Designing an antibody against a bacterial response regulatory domain

A glutamate in a helix, flanked by a lysine and a glutamine, sits in the middle of this site on a bacterial response regulatory domain-containing protein. The binder is an antibody Fv with chains VH and VL, each numbered sequentially. All structures and binding effects here are computed estimates, still to be tested by experiment.

Target sequence: MEKIRLLLVDDEEDFRTTLSSRLKKREFEVTQVESGYQALEVIKEQAIDVAIVDVKMPRMDGLETLRQMKQLNPLIEVIMLTGHASVESGIEGMRLGAFDYLMKPCDINDLVLKIGDAYQRKLVQEGSIQ

Starting design: VH: QVQLLESGAELARPGASVKLSCKASGYTFTDYAMQWVRQRPGQGLEWIGAIWPGIDIVRYSQKFKGKATLTADTSSSTASMQLSSLASEDSAVYYCARGKFSYDYWGQGTSVTVSS VL: DIQMTQSPSSLSASLGGKVTITCKANQDIHELLAWYQHKPGKGPRLLIYYAEQLASGISSRFSGSGSGRDYSFSISNLEPEDAATYYCLQRLGITDTFGGGTKLEIK

The two are predicted to dock like this:
Amino acid sequence: MEKIRLLLVDDEEDFRTTLSSRLKKREFEVTQVESGYQALEVIKEQAIDVAIVDVKMPRMDGLETLRQMKQLNPLIEVIMLTGHASVESGIEGMRLGAFDYLMKPCDINDLVLKIGDAYQRKLVQEGSIQ
Amino acid sequence: QVQLLESGAELARPGASVKLSCKASGYTFTDYAMQWVRQRPGQGLEWIGAIWPGIDIVRYSQKFKGKATLTADTSSSTASMQLSSLASEDSAVYYCARGKFSYDYWGQGTSVTVSS
Amino acid sequence: DIQMTQSPSSLSASLGGKVTITCKANQDIHELLAWYQHKPGKGPRLLIYYAEQLASGISSRFSGSGSGRDYSFSISNLEPEDAATYYCLQRLGITDTFGGGTKLEIK
């Protein structure tokens, strides 16, 4: 069974590394980067099924990261992680084509379910399943 | 171990086309983009473009749009580049390379010589 | 496409010495810059990515730094095997661009 390939984009190292470790224990393949710029480099060259993108990041925020990811790979599915002050950013993320968003701190079980749903939508859009 | 095996040297006349190939092994071909780079005699490296096999997302340097056409055959794990309307300035060594946090594995290069 | 200006185009240095090569972009490239070593008859070899990260298996004699538009690459304690041409590569946006290269000769 092929592992779902995740890209985790978050500038906060402690949160990013902890979440990555927990997702790897759930049998996901996780690539982690600390910025939107590094995320776009990964998207240009590596297969990613679902990206998990923090909204608040310095220099290139998660919304701009999402926008450019969709330009580079329209089939990528993106889940936004947003802080409690950022509901409007969640709405804008959905307008830009994000699959969904979650409030930080997020329940890992909720995130895993959303990843699964996002992956299924990706497969349908690729024509891999009905 | 990752290996990129490029096709053999090519001789061509001006105005012809050639197709170069790069066969990948040691990794899942569709998981990474394949880059193409050239080096003309006495000159530096030039990025031509990249293809993401399986999805067929292709990017080109502006200089090489219309000159190079990138394709990939996932069943044979082979990336290909067609160079059209060859001129003497297209004489060069052409490399394929795999991307992972930059270009981590490279082929040995294919020499293309265009003579009139 | 983003333009990269690499300096110098060539240099000579003595064994055990240190050299520094620079690349300047025509816009901010946000540390998405790599450094390569290229020897005749071989494919290029990745030394540094993200401006300062050492690639796997690469000696710490190689180092990189910089931000924005201005980047530097250094080799310390030069060895005969360091004779090569060195290139920077920017990776911002949808296109990649190499610098013009620096040919290093070891006396």

The central glutamate is target Glu45. Each design is built on the current lead, initially the starting antibody, and compared with it.

Design 1. VL Leu32→Ile edits a residue resting on target Tyr37 and Gln38. Is predicted binding preserved, improved or reduced? Result: Improved, and this becomes the current lead. Ile32 keeps both contacts and adds target Glu41, while VL Tyr50 gains a hydrogen bond to that glutamate. Branching nearer the backbone may fit this helix face more snugly.

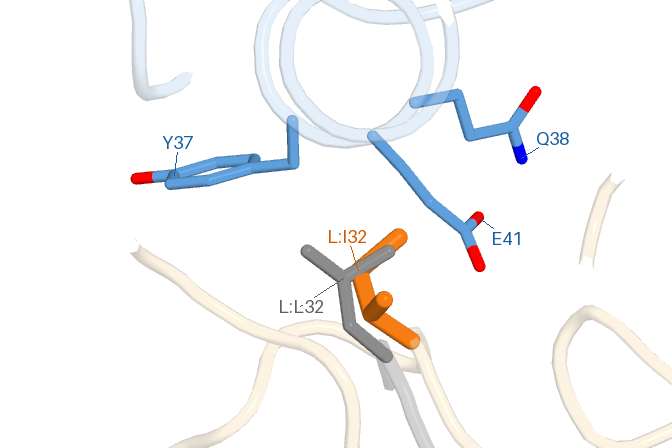
VL Leu32→Ile beside target Tyr37, Gln38 and Glu41, with the old side chain gray, the new one orange and target residues blue. Dashes in these pictures mark polar contacts in a single prediction; a bond that most other predictions lack is treated as absent in the text.

Design 2. In VH Lys100→Trp + VL Ile94→Lys, the original lysine lies against target Gln46 and the isoleucine grazes target Leu72. How does the variant fare in the prediction? Result: Far worse, with no reliable placement on the target. Tryptophan's bulk or the new positive charge could be responsible, but their effects cannot be separated.

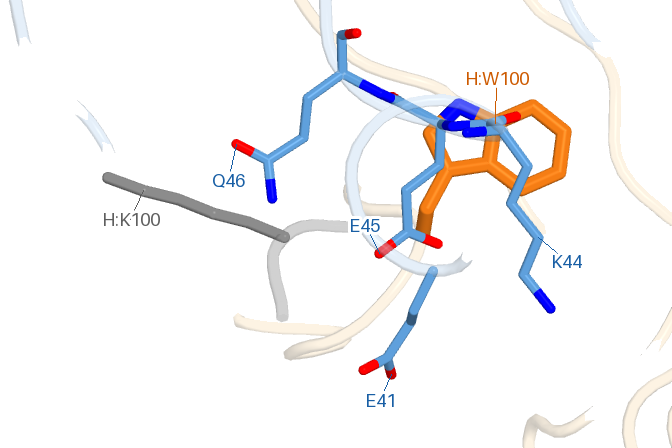
VH Lys100→Trp, laid onto the earlier design's pose, near target Glu41, Lys44, Glu45 and Gln46.

Design 3. VH Lys100→Glu reverses the charge of the residue against target Gln46. Is it predicted to bind more strongly? Result: No, it appears comparable, and the lead stands. Glu100 only brushes target Glu45 and Gln46, suggesting that the lysine's packing contributes little in this lead.

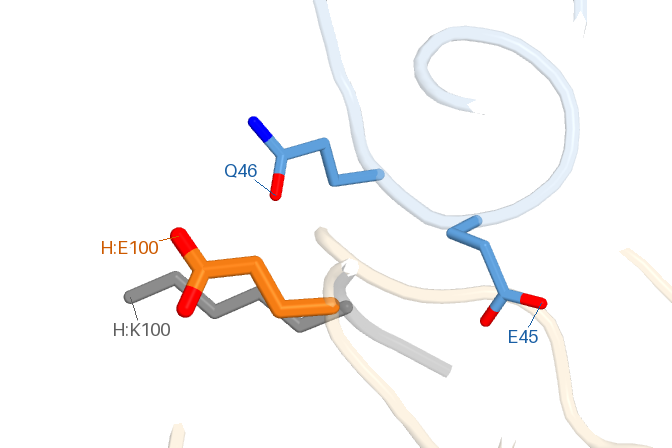
VH Lys100→Glu beside target Glu45 and Gln46.

Design 4. VH Gly99→His adds a side chain where glycine lightly touches target Glu45 and Gln46. Does modelled binding hold, rise or fall? Result: It falls sharply, and no dependable pose emerges. There may be no room for a ring, or the loop may need glycine's flexibility.

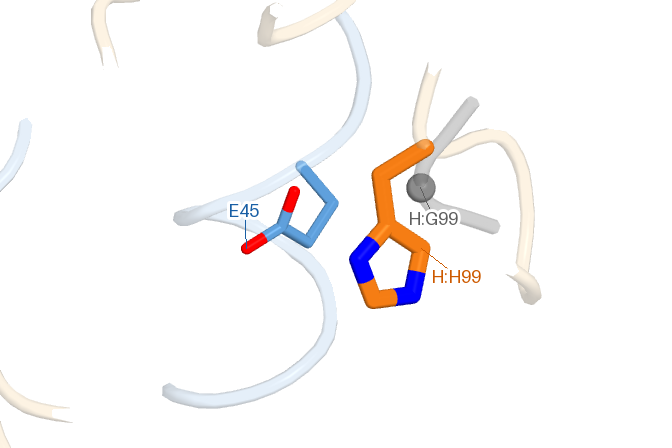
VH Gly99→His near target Glu45.

Design 5. VH Phe101→Ile replaces a residue that packs against target Thr31 and Val42 and hydrogen-bonds through its backbone to Glu45. How is it expected to compare with the current lead? Result: About equally, so it is not adopted. Ile101 makes only slight contact with target Glu45, and VL Tyr50 lets go of target Glu41. The ring seems dispensable, though the contacts do not explain why these losses cost so little.

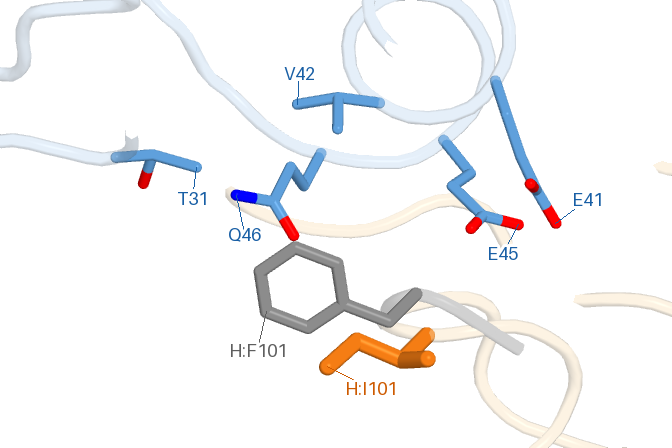
VH Phe101→Ile among target Thr31, Val42 and Glu45.

Design 6. VH Phe101→Ile + VL His30→Phe pairs that edit with one at a histidine that rests on target Tyr37 and hydrogen-bonds to Tyr37 and Arg59. Is stronger binding predicted? Result: No, it appears much weaker, with no trustworthy pose. Since Ile101 alone is tolerated, suspicion falls on the combination or on Phe30, whose side chain cannot make those hydrogen bonds.

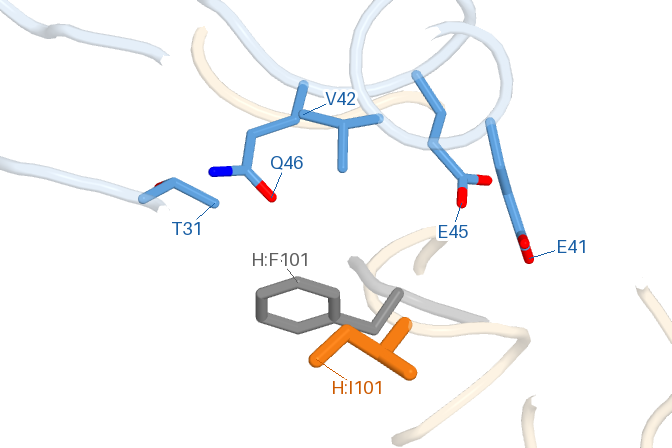
VH Phe101→Ile, one of the paired edits, with target Thr31, Val42 and Glu45.

Design 7. VH Trp52→Ser shrinks a residue spread across target Ile43, Lys44, Gln46, Ala47 and Asn73. Is predicted binding preserved, improved or reduced? Result: Improved, making this the current lead. Ser52 hydrogen-bonds to the backbone of target Lys44 and nestles against Glu45. VH Arg59 gains a salt bridge to target Glu45 and VH Ile55 reaches target Ala47, although VH Phe101 and VL His30 each lose a hydrogen bond. A small polar residue probably lets the loop settle closer to the helix.

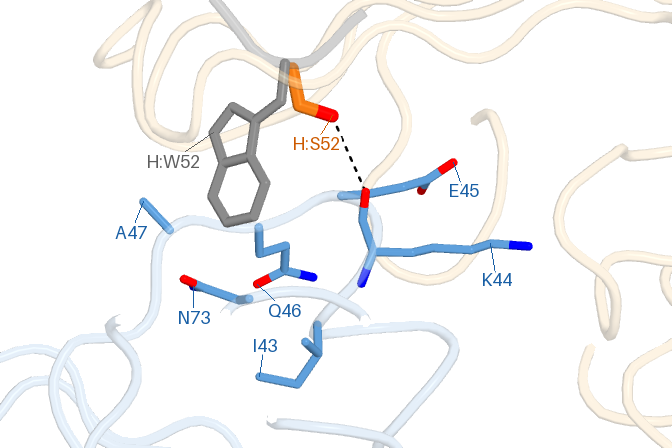
VH Trp52→Ser beside target Ile43, Lys44, Glu45, Gln46, Ala47 and Asn73.

Design 8. VL His30→Tyr enlarges the ring lying against target Tyr37. How does it fare in the model? Result: Far worse. Tyr30 keeps that packing, but VH Asp31, Ala33 and Ser52 lose hydrogen bonds to the target backbone. The antibody may shift as a whole, since the local contact does not explain the drop.

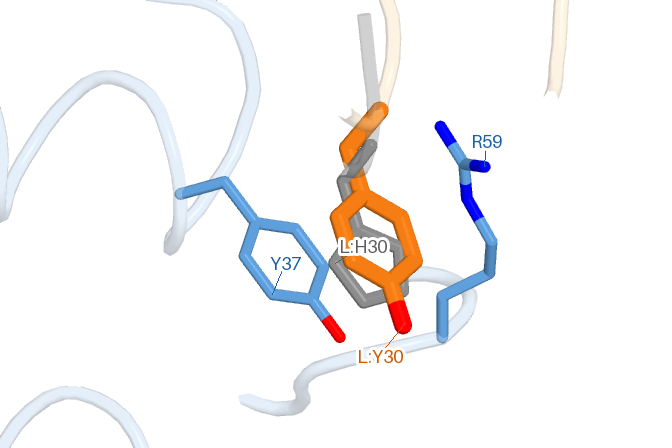
VL His30→Tyr near target Tyr37 and Arg59.

Design 9. In VH Ile55→Leu + VL Gly93→Thr, the isoleucine rests on target Ala47 and the glycine's backbone hydrogen-bonds to target Lys44. Is the pair predicted to bind more strongly? Result: No, it appears comparable, and neither edit is kept. Leu55 merely skims target Asn73, while Thr93 retains the hydrogen bond, plausibly because a backbone bond needs no particular side chain.

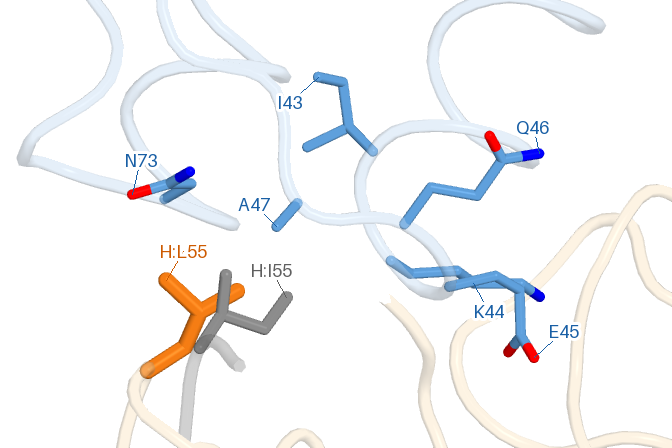
VH Ile55→Leu near target Ala47 and Asn73.

Design 10. VH Lys100→Glu returns in a lead where the lysine's backbone hydrogen-bonds to target Gln46. Does computed binding hold, rise or fall? Result: It falls. That bond survives, but VH Ser52 loses its packing on target Glu45, and VH Ile55 moves from target Ala47 to Asn73. Extra negative charge near Glu45 may matter more in this arrangement than in design 3.

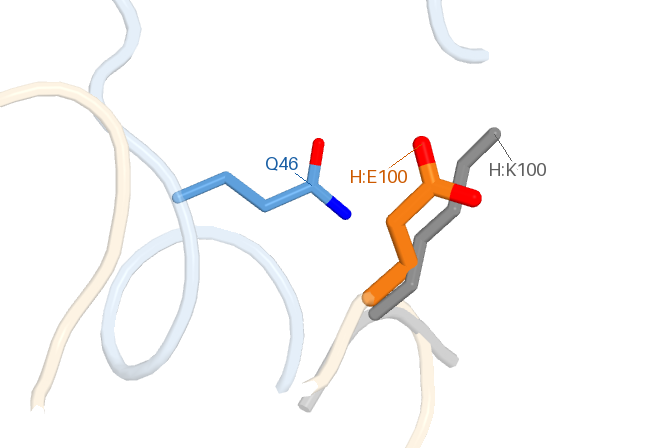
VH Lys100→Glu beside target Gln46.

Design 11. VH Tyr32→Lys + VL Ile32→Asp replaces a ring against target Gln46 and a branched side chain against target Tyr37, Gln38 and Glu41. How is the variant expected to fare? Result: Far worse, with no convincing pose. Both edits put charges at packing positions, and Asp32 could repel target Glu41, but neither can be blamed alone.

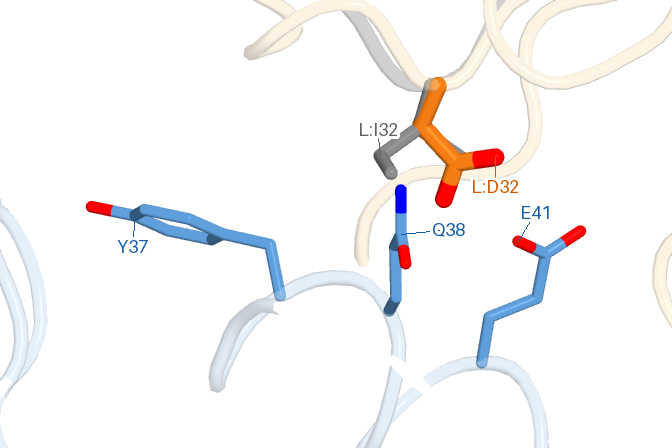
VL Ile32→Asp beside target Tyr37, Gln38 and Glu41.

Design 12. VH Gln35→Arg puts a positive charge on a residue that hydrogen-bonds to target Glu45. Is tighter binding predicted? Result: No, it appears comparable, so glutamine stays. Arg35 forms a salt bridge with that glutamate, but VH Ser52 loses its hold on target Lys44 and Glu45. The gain and loss may cancel.

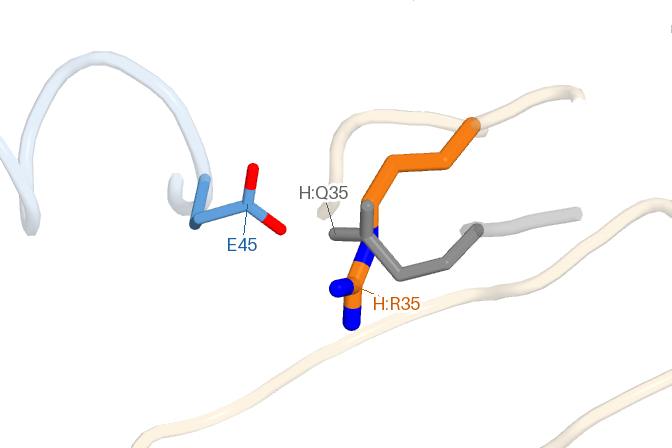
VH Gln35→Arg beside target Glu45.

Design 13. VL Gln53→Lys + VL Ile94→Asp edits two residues in faint contact with target Glu34 and Leu72, respectively. Is predicted binding preserved, improved or reduced? Result: Improved, and both edits enter the current lead. Lys53 forms a salt bridge with target Glu34, while Asp94 has no lasting target contact. The new charge pair may outweigh the hydrogen bonds that VH Ala33 and Ser52 lose, but neither edit is tested alone.

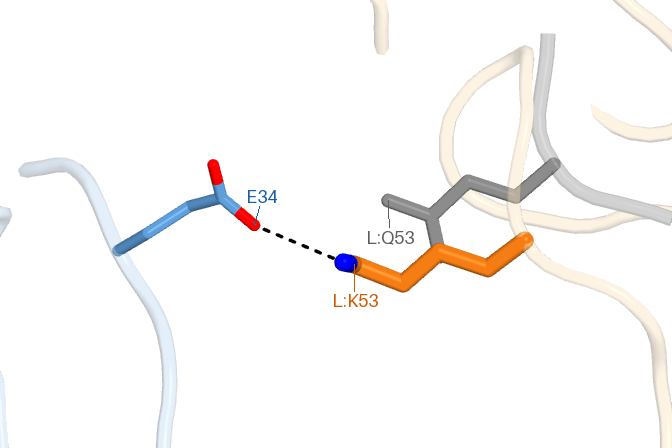
VL Gln53→Lys beside target Glu34.

Design 14. In VH Asp31→Ser + VL His30→Tyr, the aspartate forms a salt bridge with target Arg5, shares a backbone hydrogen bond with Ala47 and sits near the like-charged Glu29. The histidine rests on target Tyr37. How does the variant fare in the prediction? Result: About equally, so the lead stands. Ser31 only grazes target Glu29, Gln46 and Ala47, shedding attraction and repulsion together, and Tyr30 stays on target Tyr37. The contrast with design 8 suggests that this tyrosine's effect depends on the surrounding sequence.

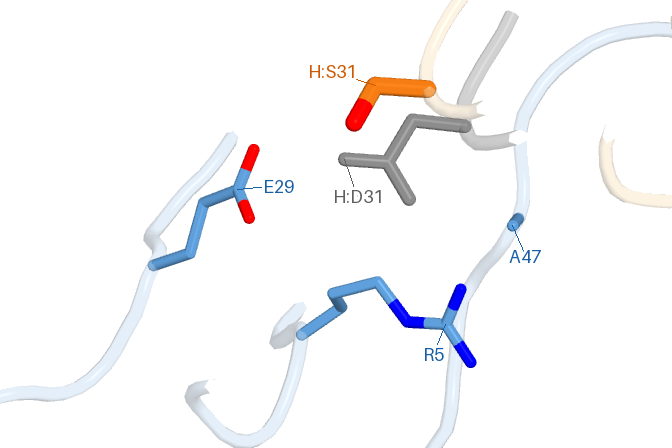
VH Asp31→Ser near target Arg5, Glu29 and Ala47.

The best design overall is design 13, carrying VH Trp52→Ser + VL Leu32→Ile + VL Gln53→Lys + VL Ile94→Asp. It is predicted to bind far better than the start, with a confidently modelled interface.

Final design: VH: QVQLLESGAELARPGASVKLSCKASGYTFTDYAMQWVRQRPGQGLEWIGAISPGIDIVRYSQKFKGKATLTADTSSSTASMQLSSLASEDSAVYYCARGKFSYDYWGQGTSVTVSS VL: DIQMTQSPSSLSASLGGKVTITCKANQDIHEILAWYQHKPGKGPRLLIYYAEKLASGISSRFSGSGSGRDYSFSISNLEPEDAATYYCLQRLGDTDTFGGGTKLEIK

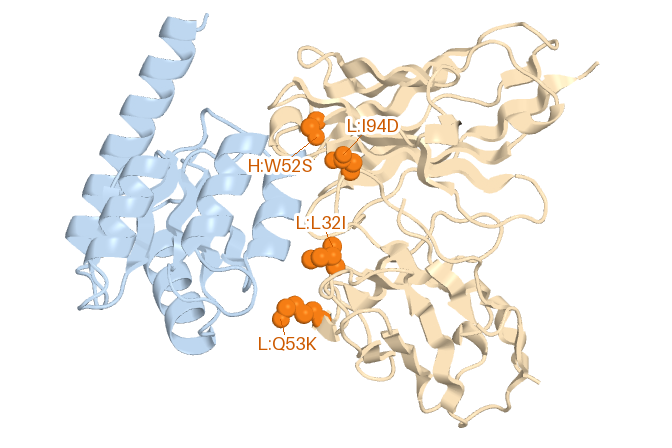
The final complex, with the target pale blue, the binder pale orange and side chains that differ from the start as orange spheres.

The predictions favor surrounding target Glu45 with polar and positive partners: VH Gln35, a small Ser52 and Arg59, plus VL Arg91, which also bridges to target Glu41. They favor branched, nonpolar VL Ile32 against target Tyr37, Gln38 and Glu41. At the edges, the favored design pairs opposite charges: VL Lys53 with target Glu34, VL Glu31 with target Arg59, and VH Asp31 with target Arg5, though that last pair may be dispensable.

The predictions argue against tryptophan at VH position 52, histidine in place of VH Gly99, and glutamate at VH position 100 once Ser52 is present. Larger rings at VL position 30 are risky, as is charging position 32 of both chains at once.